The target was Darcynin 1, from Actinomycetes.

Target sequence: MRYGIVLTCTVTPRWLALSREERDAMRAAHLDPVFAAYADRVRARFFDAEAFNGRFSDFAVLETDDLGAYYFLVEALRDTPLVSEGHFVLGEVFLGVEDGFQAYQRALAEGAGSR

Starting binder sequence: GVRLSKKDRKKLRKWLKGKSVSKKTMKKIIRKLRKIMKRLIKKAKKNPKLRKLLKILAKGVDLVRDNSSIISGRSFVRWARSFLRSLERVLAAN

Backbone model:
Amino acid sequence: MRYGIVLTCTVTPRWLALSREERDAMRAAHLDPVFAAYADRVRARFFDAEAFNGRFSDFAVLETDDLGAYYFLVEALRDTPLVSEGHFVLGEVFLGVEDGFQAYQRALAEGAGSR
Amino acid sequence: GVRLSKKDRKKLRKWLKGKSVSKKTMKKIIRKLRKIMKRLIKKAKKNPKLRKLLKILAKGVDLVRDNSSIISGRSFVRWARSFLRSLERVLAAN
């Protein structure tokens, strides 16, 4: 089963007070290694969202067939200074199954055909 | 100023030439990066802004070391190349 996930997050005034160089270094040091650790199991794309709403500043679109790997990725992310020191606040998670209704219909058809 | 040496740049480029590395090579690269970061931080002692940035980056190498058992050789190469680009930008700007 293939899953799609949207994870929102909001940068804080503590993050916004950093210089561009400091933000780049924090991403390279703490964000990139977490996603690298799970990259073979969780594909990630990142989106700046601050101009399009007032609720969150960013979101990631994640794809995986391994929700366990996704769960460990989020735990690892919470352990970084990005989250633990209040630079990012993790927001909502939206989870779906890719083509889930079609997979359900196929399973019904296969059950009927197996008789 | 404070720079990544030509010898270190050549060695890292050679190690990271392919799409993946063995776990043995990954450990060698991590050890080398840790030594490089320690030396760069020491050389930056008269530049507090640069030294702060280098300390942040050095923590990232420690994080990768701590997770090295689960990072694939392919993901490691991708991370290492991105890390070195970030390091070079920090050094060039300061």
């Amino acid at each position: 089963m293939r899953y799609g996930i949207v994870l929102t997050c909001t940068v804080t005034p503590r993050w916004l007070a950093l210089s561009r160089e400091e933000r780049d270094a924090m991403r390279a040091a703490h964000l990139d290694p977490v996603f690298a650790a799970y990259a073979d199991r969780v594909r990630a794309r990142f989106f700046d969202a601050e101009a399009f709403n007032g609720r969150f500043s960013d979101f990631a679109v994640l794809e995986t067939d391994d929700l366990g790997a996704y769960y460990f990725l989020v735990e690892a992310l919470r352990d970084t200074p990005l989250v633990s020191e209040g630079h990012f606040v993790l927001g909502e998670v939206f989870l779906g199954v890719e083509d889930g209704f079609q997979a359900y219909q196929r399973a019904l058809a296969e059950g009927a055909g197996s008789r | 100023g404070v720079r990544l040496s030509k010898k270190d740049r050549k060695k890292l480029r050679k190690w990271l030439k392919g799409k993946s590395v063995s776990k043995k090579t990954m450990k060698k690269i991590i050890r080398k990066l840790r030594k490089i970061m320690k030396r760069l931080i020491k050389k930056a002692k008269k530049n507090p802004k640069l030294r702060k940035l280098l300390k942040i980056l050095a923590k990232g190498v420690d994080l990768v070391r701590d997770n090295s058992s689960i990072i694939s050789g392919r993901s490691f190469v991708r991370w290492a190349r991105s890390f070195l680009r970030s390091l070079e930008r920090v050094l060039a700007a300061n």

All structures and mutation effects described here were predicted by computation, and none was measured in an experiment.

Given Trp15→Met and Ser75→Ala, the first variant was expected to roughly equal the starting binder, the initial baseline, in binding the target. Binder position 15, in helix 1, had no steady target contact with either side chain. In helix 4, Ala75 traded serine's hydrogen bond to the backbone of target Ala36 for packing against that residue, possibly an even exchange. Neither mutation was kept.

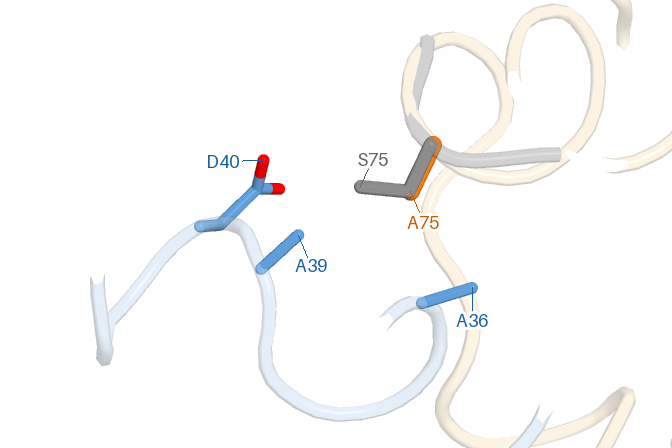
Ser75→Ala near target Ala36, Ala39 and Asp40, with the old side chain gray, the new one orange and target residues blue. Throughout, dashed lines are the polar contacts of just the one model drawn; the description keeps to bonds found in a majority of the models.

With Asp66→Ala in binder helix 3, the complex was predicted to be far more stable. Neither residue made steady target contact, although binder Asn94 gained a hydrogen bond to target Glu21. Alanine may have favored the helix or removed an unhelpful charge near an acidic target surface, but local contacts did not explain the gain. This variant became the baseline.

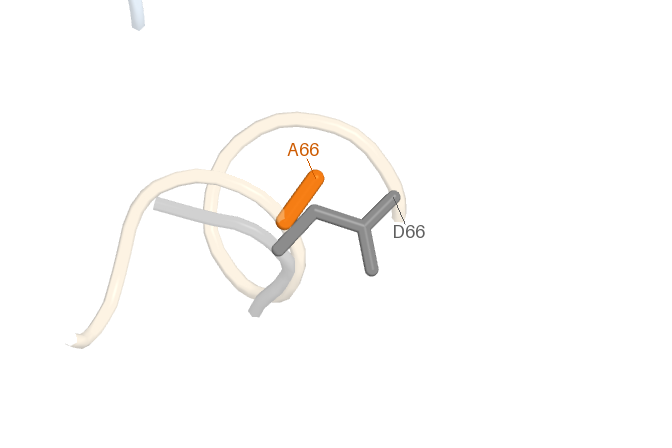
Asp66→Ala, with no target residue close enough to be drawn.

Met37→Gln and Ser75→Ala were evaluated next, and the result was a looser predicted binder than the baseline. Binder position 37 had no steady target contact, while Ala75 gave up serine's hydrogen bond, now to target Asp40, and rested against target Ala37. The binder also shifted, moving its Leu57 from target Ala25 to Ala29. Neither mutation could be blamed alone, and both were dropped.

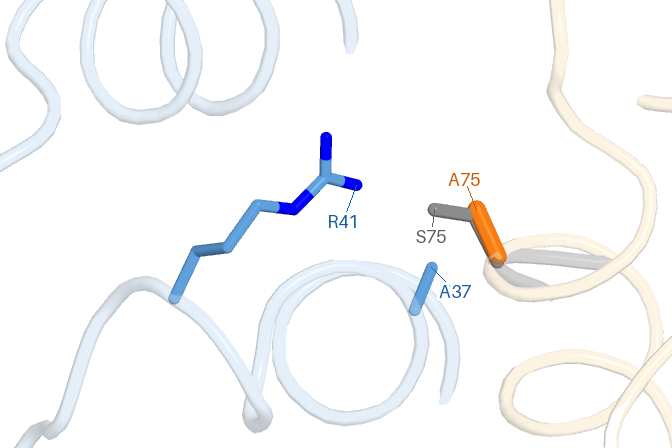
Ser75→Ala near target Ala37 and Arg41, with the old binder laid onto the new pose.

Val64→Ile was a predicted loss for binding. Valine in binder helix 3 had packed against target Pro33, whereas isoleucine held no steady contact. The pose shifted and the salt bridges from binder Lys49 and Lys52 to target Glu21 and Glu22 disappeared, suggesting little room for an extra carbon. Valine stayed.

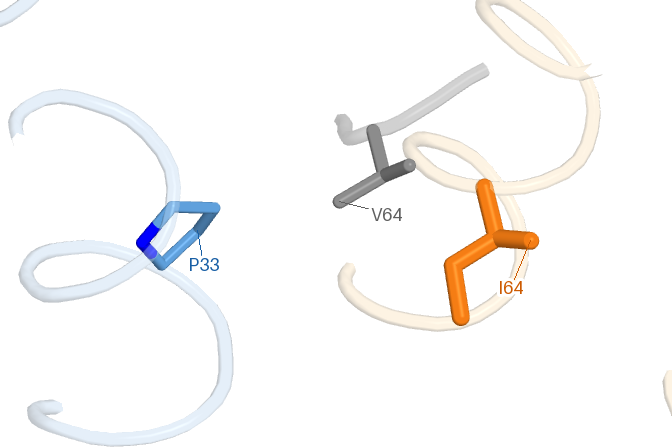
Val64→Ile beside target Pro33.

Given Gly60→Met and Ile71→Trp, the variant was expected to fall far short of the baseline in binding. Binder Gly60 had grazed target Ala29 and Pro33, and the binder's loop residue Ile71 had rested on target Ala37. With both enlarged, the binder could not be placed reliably. Crowding at either site was a plausible cause, and the pair was discarded.

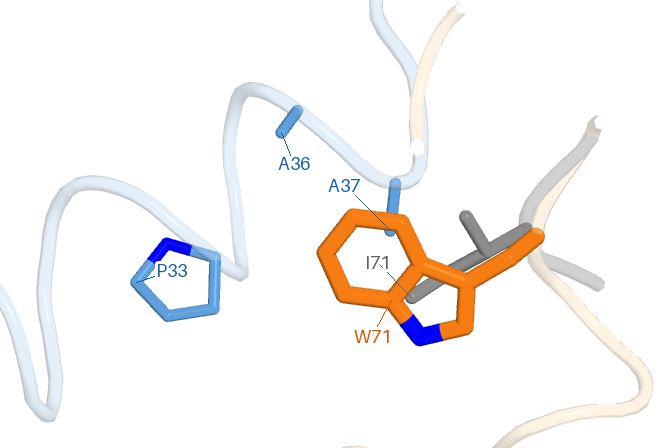
Ile71→Trp near target Pro33, Ala36 and Ala37.

Once the binder acquired Val64→Thr, the modelled complex was far less stable. Threonine only brushed target Pro33, where valine had packed, and binder Asn94 lost its hydrogen bond to target Glu21. Since the two side chains have similar shapes, the hydroxyl probably suited this nonpolar spot poorly. The baseline was unchanged.

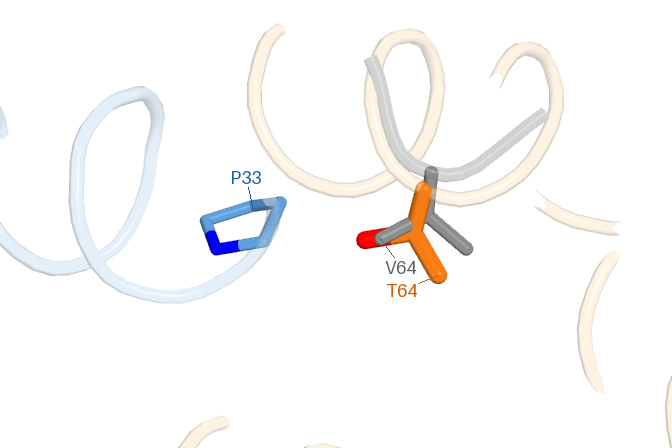
Val64→Thr beside target Pro33.

The variant under evaluation then carried Lys49→Arg and Leu63→Ala, and it was predicted to bind about as tightly as the baseline. Arginine preserved the salt bridge to target Glu21. Alanine retained leucine's packing on target Pro33 but not on His30, hinting that the latter contact mattered little. The pair was not adopted.

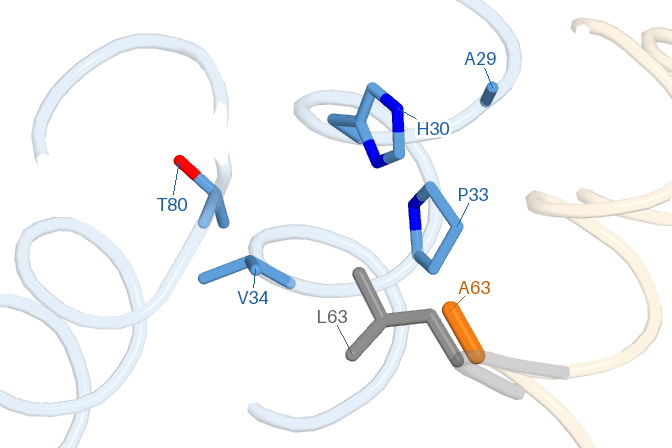
Leu63→Ala near target Ala29, His30, Pro33 and Val34.

Together, the binder mutations Met26→Ile, Ile36→Val, Ser75→Ala and Ser86→Thr were a predicted gain for binding. The first two lay in helix 2, without steady target contact. Ala75 lost serine's hydrogen bond to target Asp40 and only skimmed Ala36 and Ala39. Thr86 lightly touched target Asp24 as well as Ala28, which serine had already grazed. These contacts did not explain the gain, and no single mutation could be credited. All four entered the baseline.

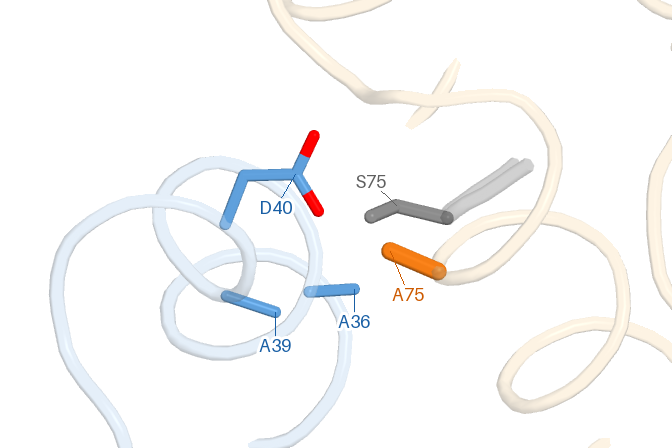
Ser75→Ala near target Ala36, Ala39 and Asp40.

Given Asp62→Lys and Leu63→Trp, the variant was expected to surpass the baseline in binding. Where leucine had packed on target Pro33, tryptophan spread across Pro33, Val34 and Ala37, a nonpolar patch suited to a broad ring. Binder Trp79 also gained packing on target Pro33, although binder Asn67 and Ile71 lost theirs on target Ala37 and Ala36, respectively. Binder position 62 made no steady target contact, but its charge reversal may have contributed. Both mutations were carried forward.

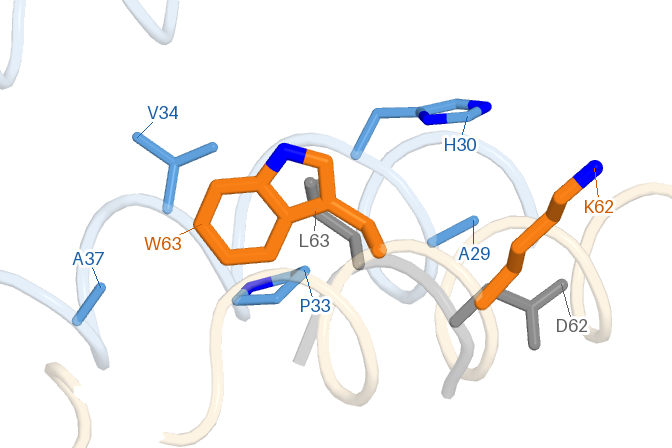
Leu63→Trp and Asp62→Lys, with target Ala29, His30, Pro33, Val34 and Ala37.

With Val64→Thr on this newer baseline, the complex was predicted to be less stable. Both side chains made only glancing contact with target Pro33, so the contacts offered no explanation. The loss was smaller than before, but again suggested a preference for a nonpolar residue. Valine was retained.

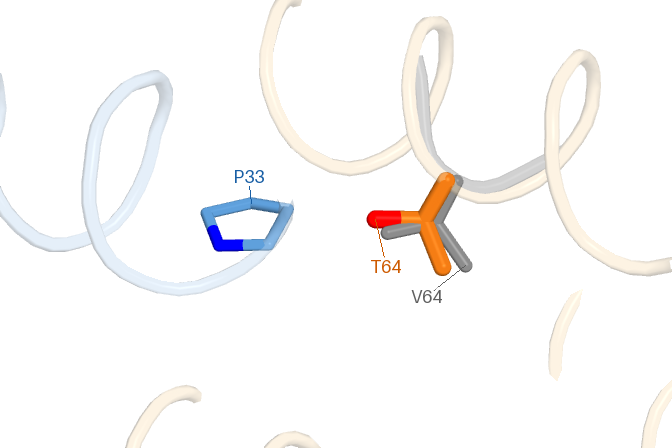
Val64→Thr next to target Pro33.

It was Trp63→Phe that came next, and the resulting binder was computed to be looser than the baseline. Phenylalanine still covered target Pro33 and Val34 but no longer reached Ala37. This single mutation supported the inference that the larger ring's reach mattered, and tryptophan stayed.

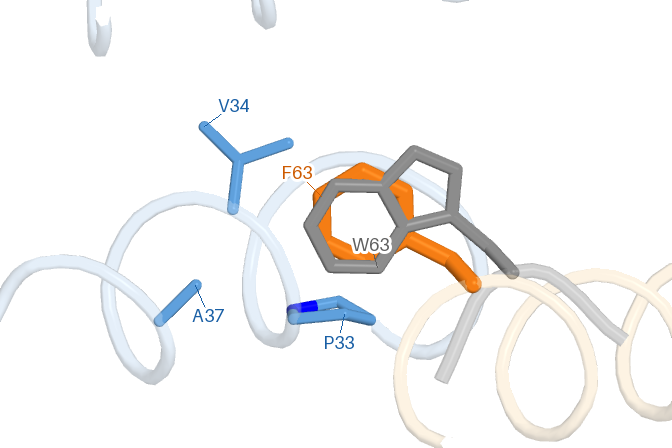
Trp63→Phe with target Pro33, Val34 and Ala37.

Leu53→Ala was a modelled loss for binding. Leucine in binder helix 3 had lain against target Glu21 and Glu22, probably along the nonpolar stems of their side chains. Alanine scarcely reached target Glu21 and Ala25, and binder Asn94 lost its hydrogen bond. New packing elsewhere, including binder Ile56 on target Glu22, apparently did not compensate. The mutation was dropped.

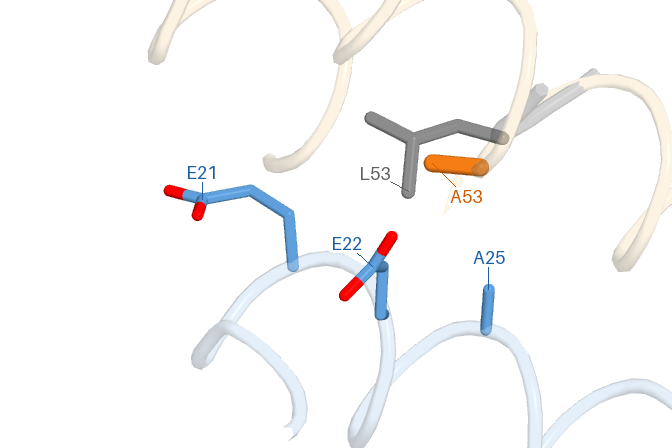
Leu53→Ala near target Glu21, Glu22 and Ala25.

Given Lys49→Arg and Ile56→Leu, the variant was expected to fall short of the baseline in binding. Arginine kept the salt bridge to target Glu21 and leucine kept the packing on target Ala25 and Met26, but the hydrogen bond from binder Asn94 was lost. Arginine's earlier appearance in a neutral pair cast suspicion on leucine's different branching, without isolating it. Neither mutation was kept.

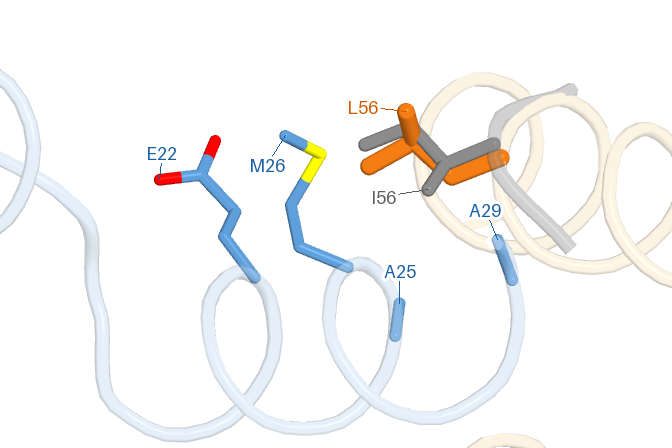
Ile56→Leu near target Glu22, Ala25, Met26 and Ala29.

When the binder acquired Leu53→Lys, the predicted complex became far less stable. Like leucine, lysine packed against target Glu21 and Glu22, but it formed no salt bridge, and binder Lys49 lost its own bridge to Glu21. Taken with the alanine variant, this suggested that the position needed nonpolar bulk despite its acidic neighbors. Leucine remained.

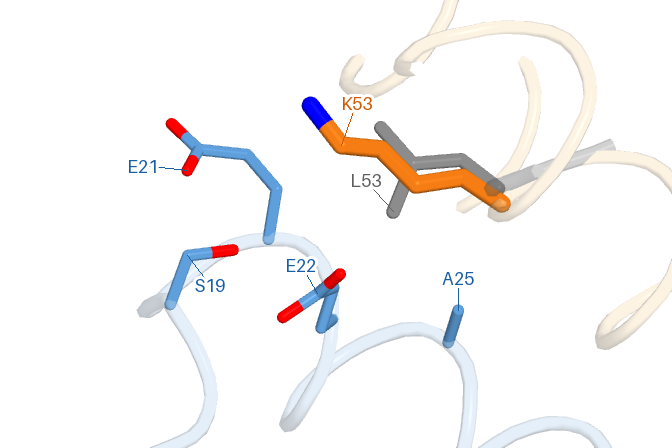
Leu53→Lys near target Ser19, Glu21, Glu22 and Ala25.

Evaluation of Leu57→Tyr gave a binder predicted to be about as tight as the baseline. Tyrosine kept leucine's contact with target Ala25 and extended to Ala28, while binder Thr86 lost its packing on that same Ala28. One contact may simply have replaced another, and the mutation was not adopted.

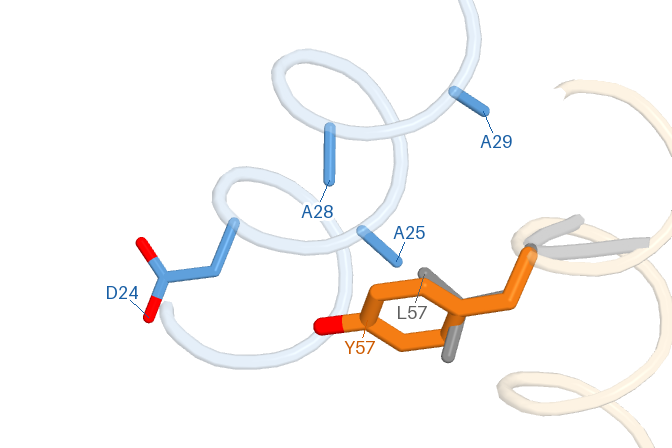
Leu57→Tyr near target Asp24, Ala25, Ala28 and Ala29.

The combination of Ile56→Leu, Trp63→Ile, Ile70→Leu and Ala75→Ser was a large predicted loss for binding. Binder Leu56 kept its packing on target Ala25 and Met26, but Ile63 met target His30 and Pro33, abandoning Val34 and Ala37. Binder Leu70 held target Tyr38 but also left Ala37, and the restored serine made only light contacts. Binder Lys49 and Asn94 both lost their polar links to target Glu21. Poorer coverage of the nonpolar patch probably contributed, even though binder Asn67 regained target Ala37, but the loss could not be assigned to one mutation. The variant was discarded.

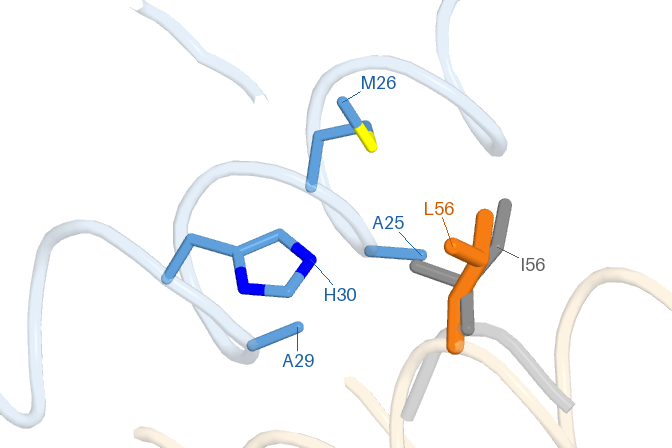
Ile56→Leu near target Ala25, Met26, Ala29 and His30.

The best design overall carried Met26→Ile, Ile36→Val, Asp62→Lys, Leu63→Trp, Asp66→Ala, Ser75→Ala and Ser86→Thr. It was predicted to bind far better than the starting binder, with a confidently modelled interface.

Final binder sequence: GVRLSKKDRKKLRKWLKGKSVSKKTIKKIIRKLRKVMKRLIKKAKKNPKLRKLLKILAKGVKWVRANSSIISGRAFVRWARSFLRTLERVLAAN

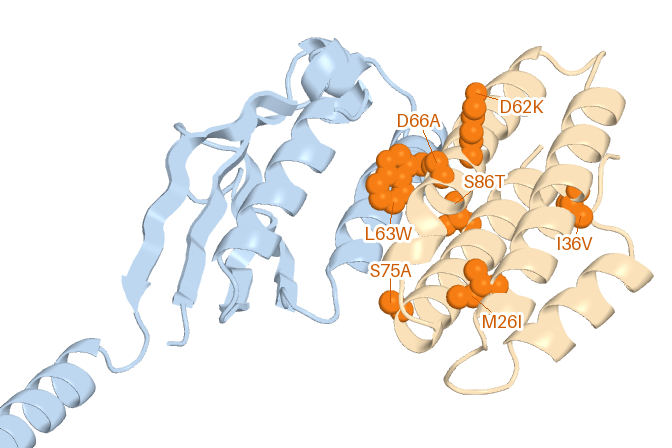
The whole final complex, with the target pale blue, the binder pale orange and side chains that differ from the start as orange spheres.

The predictions favored a binder that laid helices 3 and 4 along the largely helical target stretch from Glu21 to Asp40. The target's nonpolar patch around Pro33, Val34, Ala36, Ala37 and Tyr38 was best served by a broad aromatic at binder position 63, with tryptophan preferred to phenylalanine, alongside binder Ile70, Ile71 and Trp79. Toward target Glu21 through Met26, the favored design packed with Leu53, Ile56 and Leu57, and tyrosine was tolerated at 57.

Polar contacts bordered this packing. Binder Lys49, Lys52 and Arg89 paired with target Glu21, Glu22 and Asp24, respectively, while binder Ser72 and Asn94 hydrogen-bonded to target Asp40 and Glu21. Alanine was strongly favored over aspartate at binder position 66, despite having no steady target contact. Within the binder, the predictions argued against shrinking or charging Leu53, replacing Val64 with a larger or more polar side chain, and enlarging Gly60 and Ile71 together. More tentatively, they favored keeping isoleucine over leucine at 56.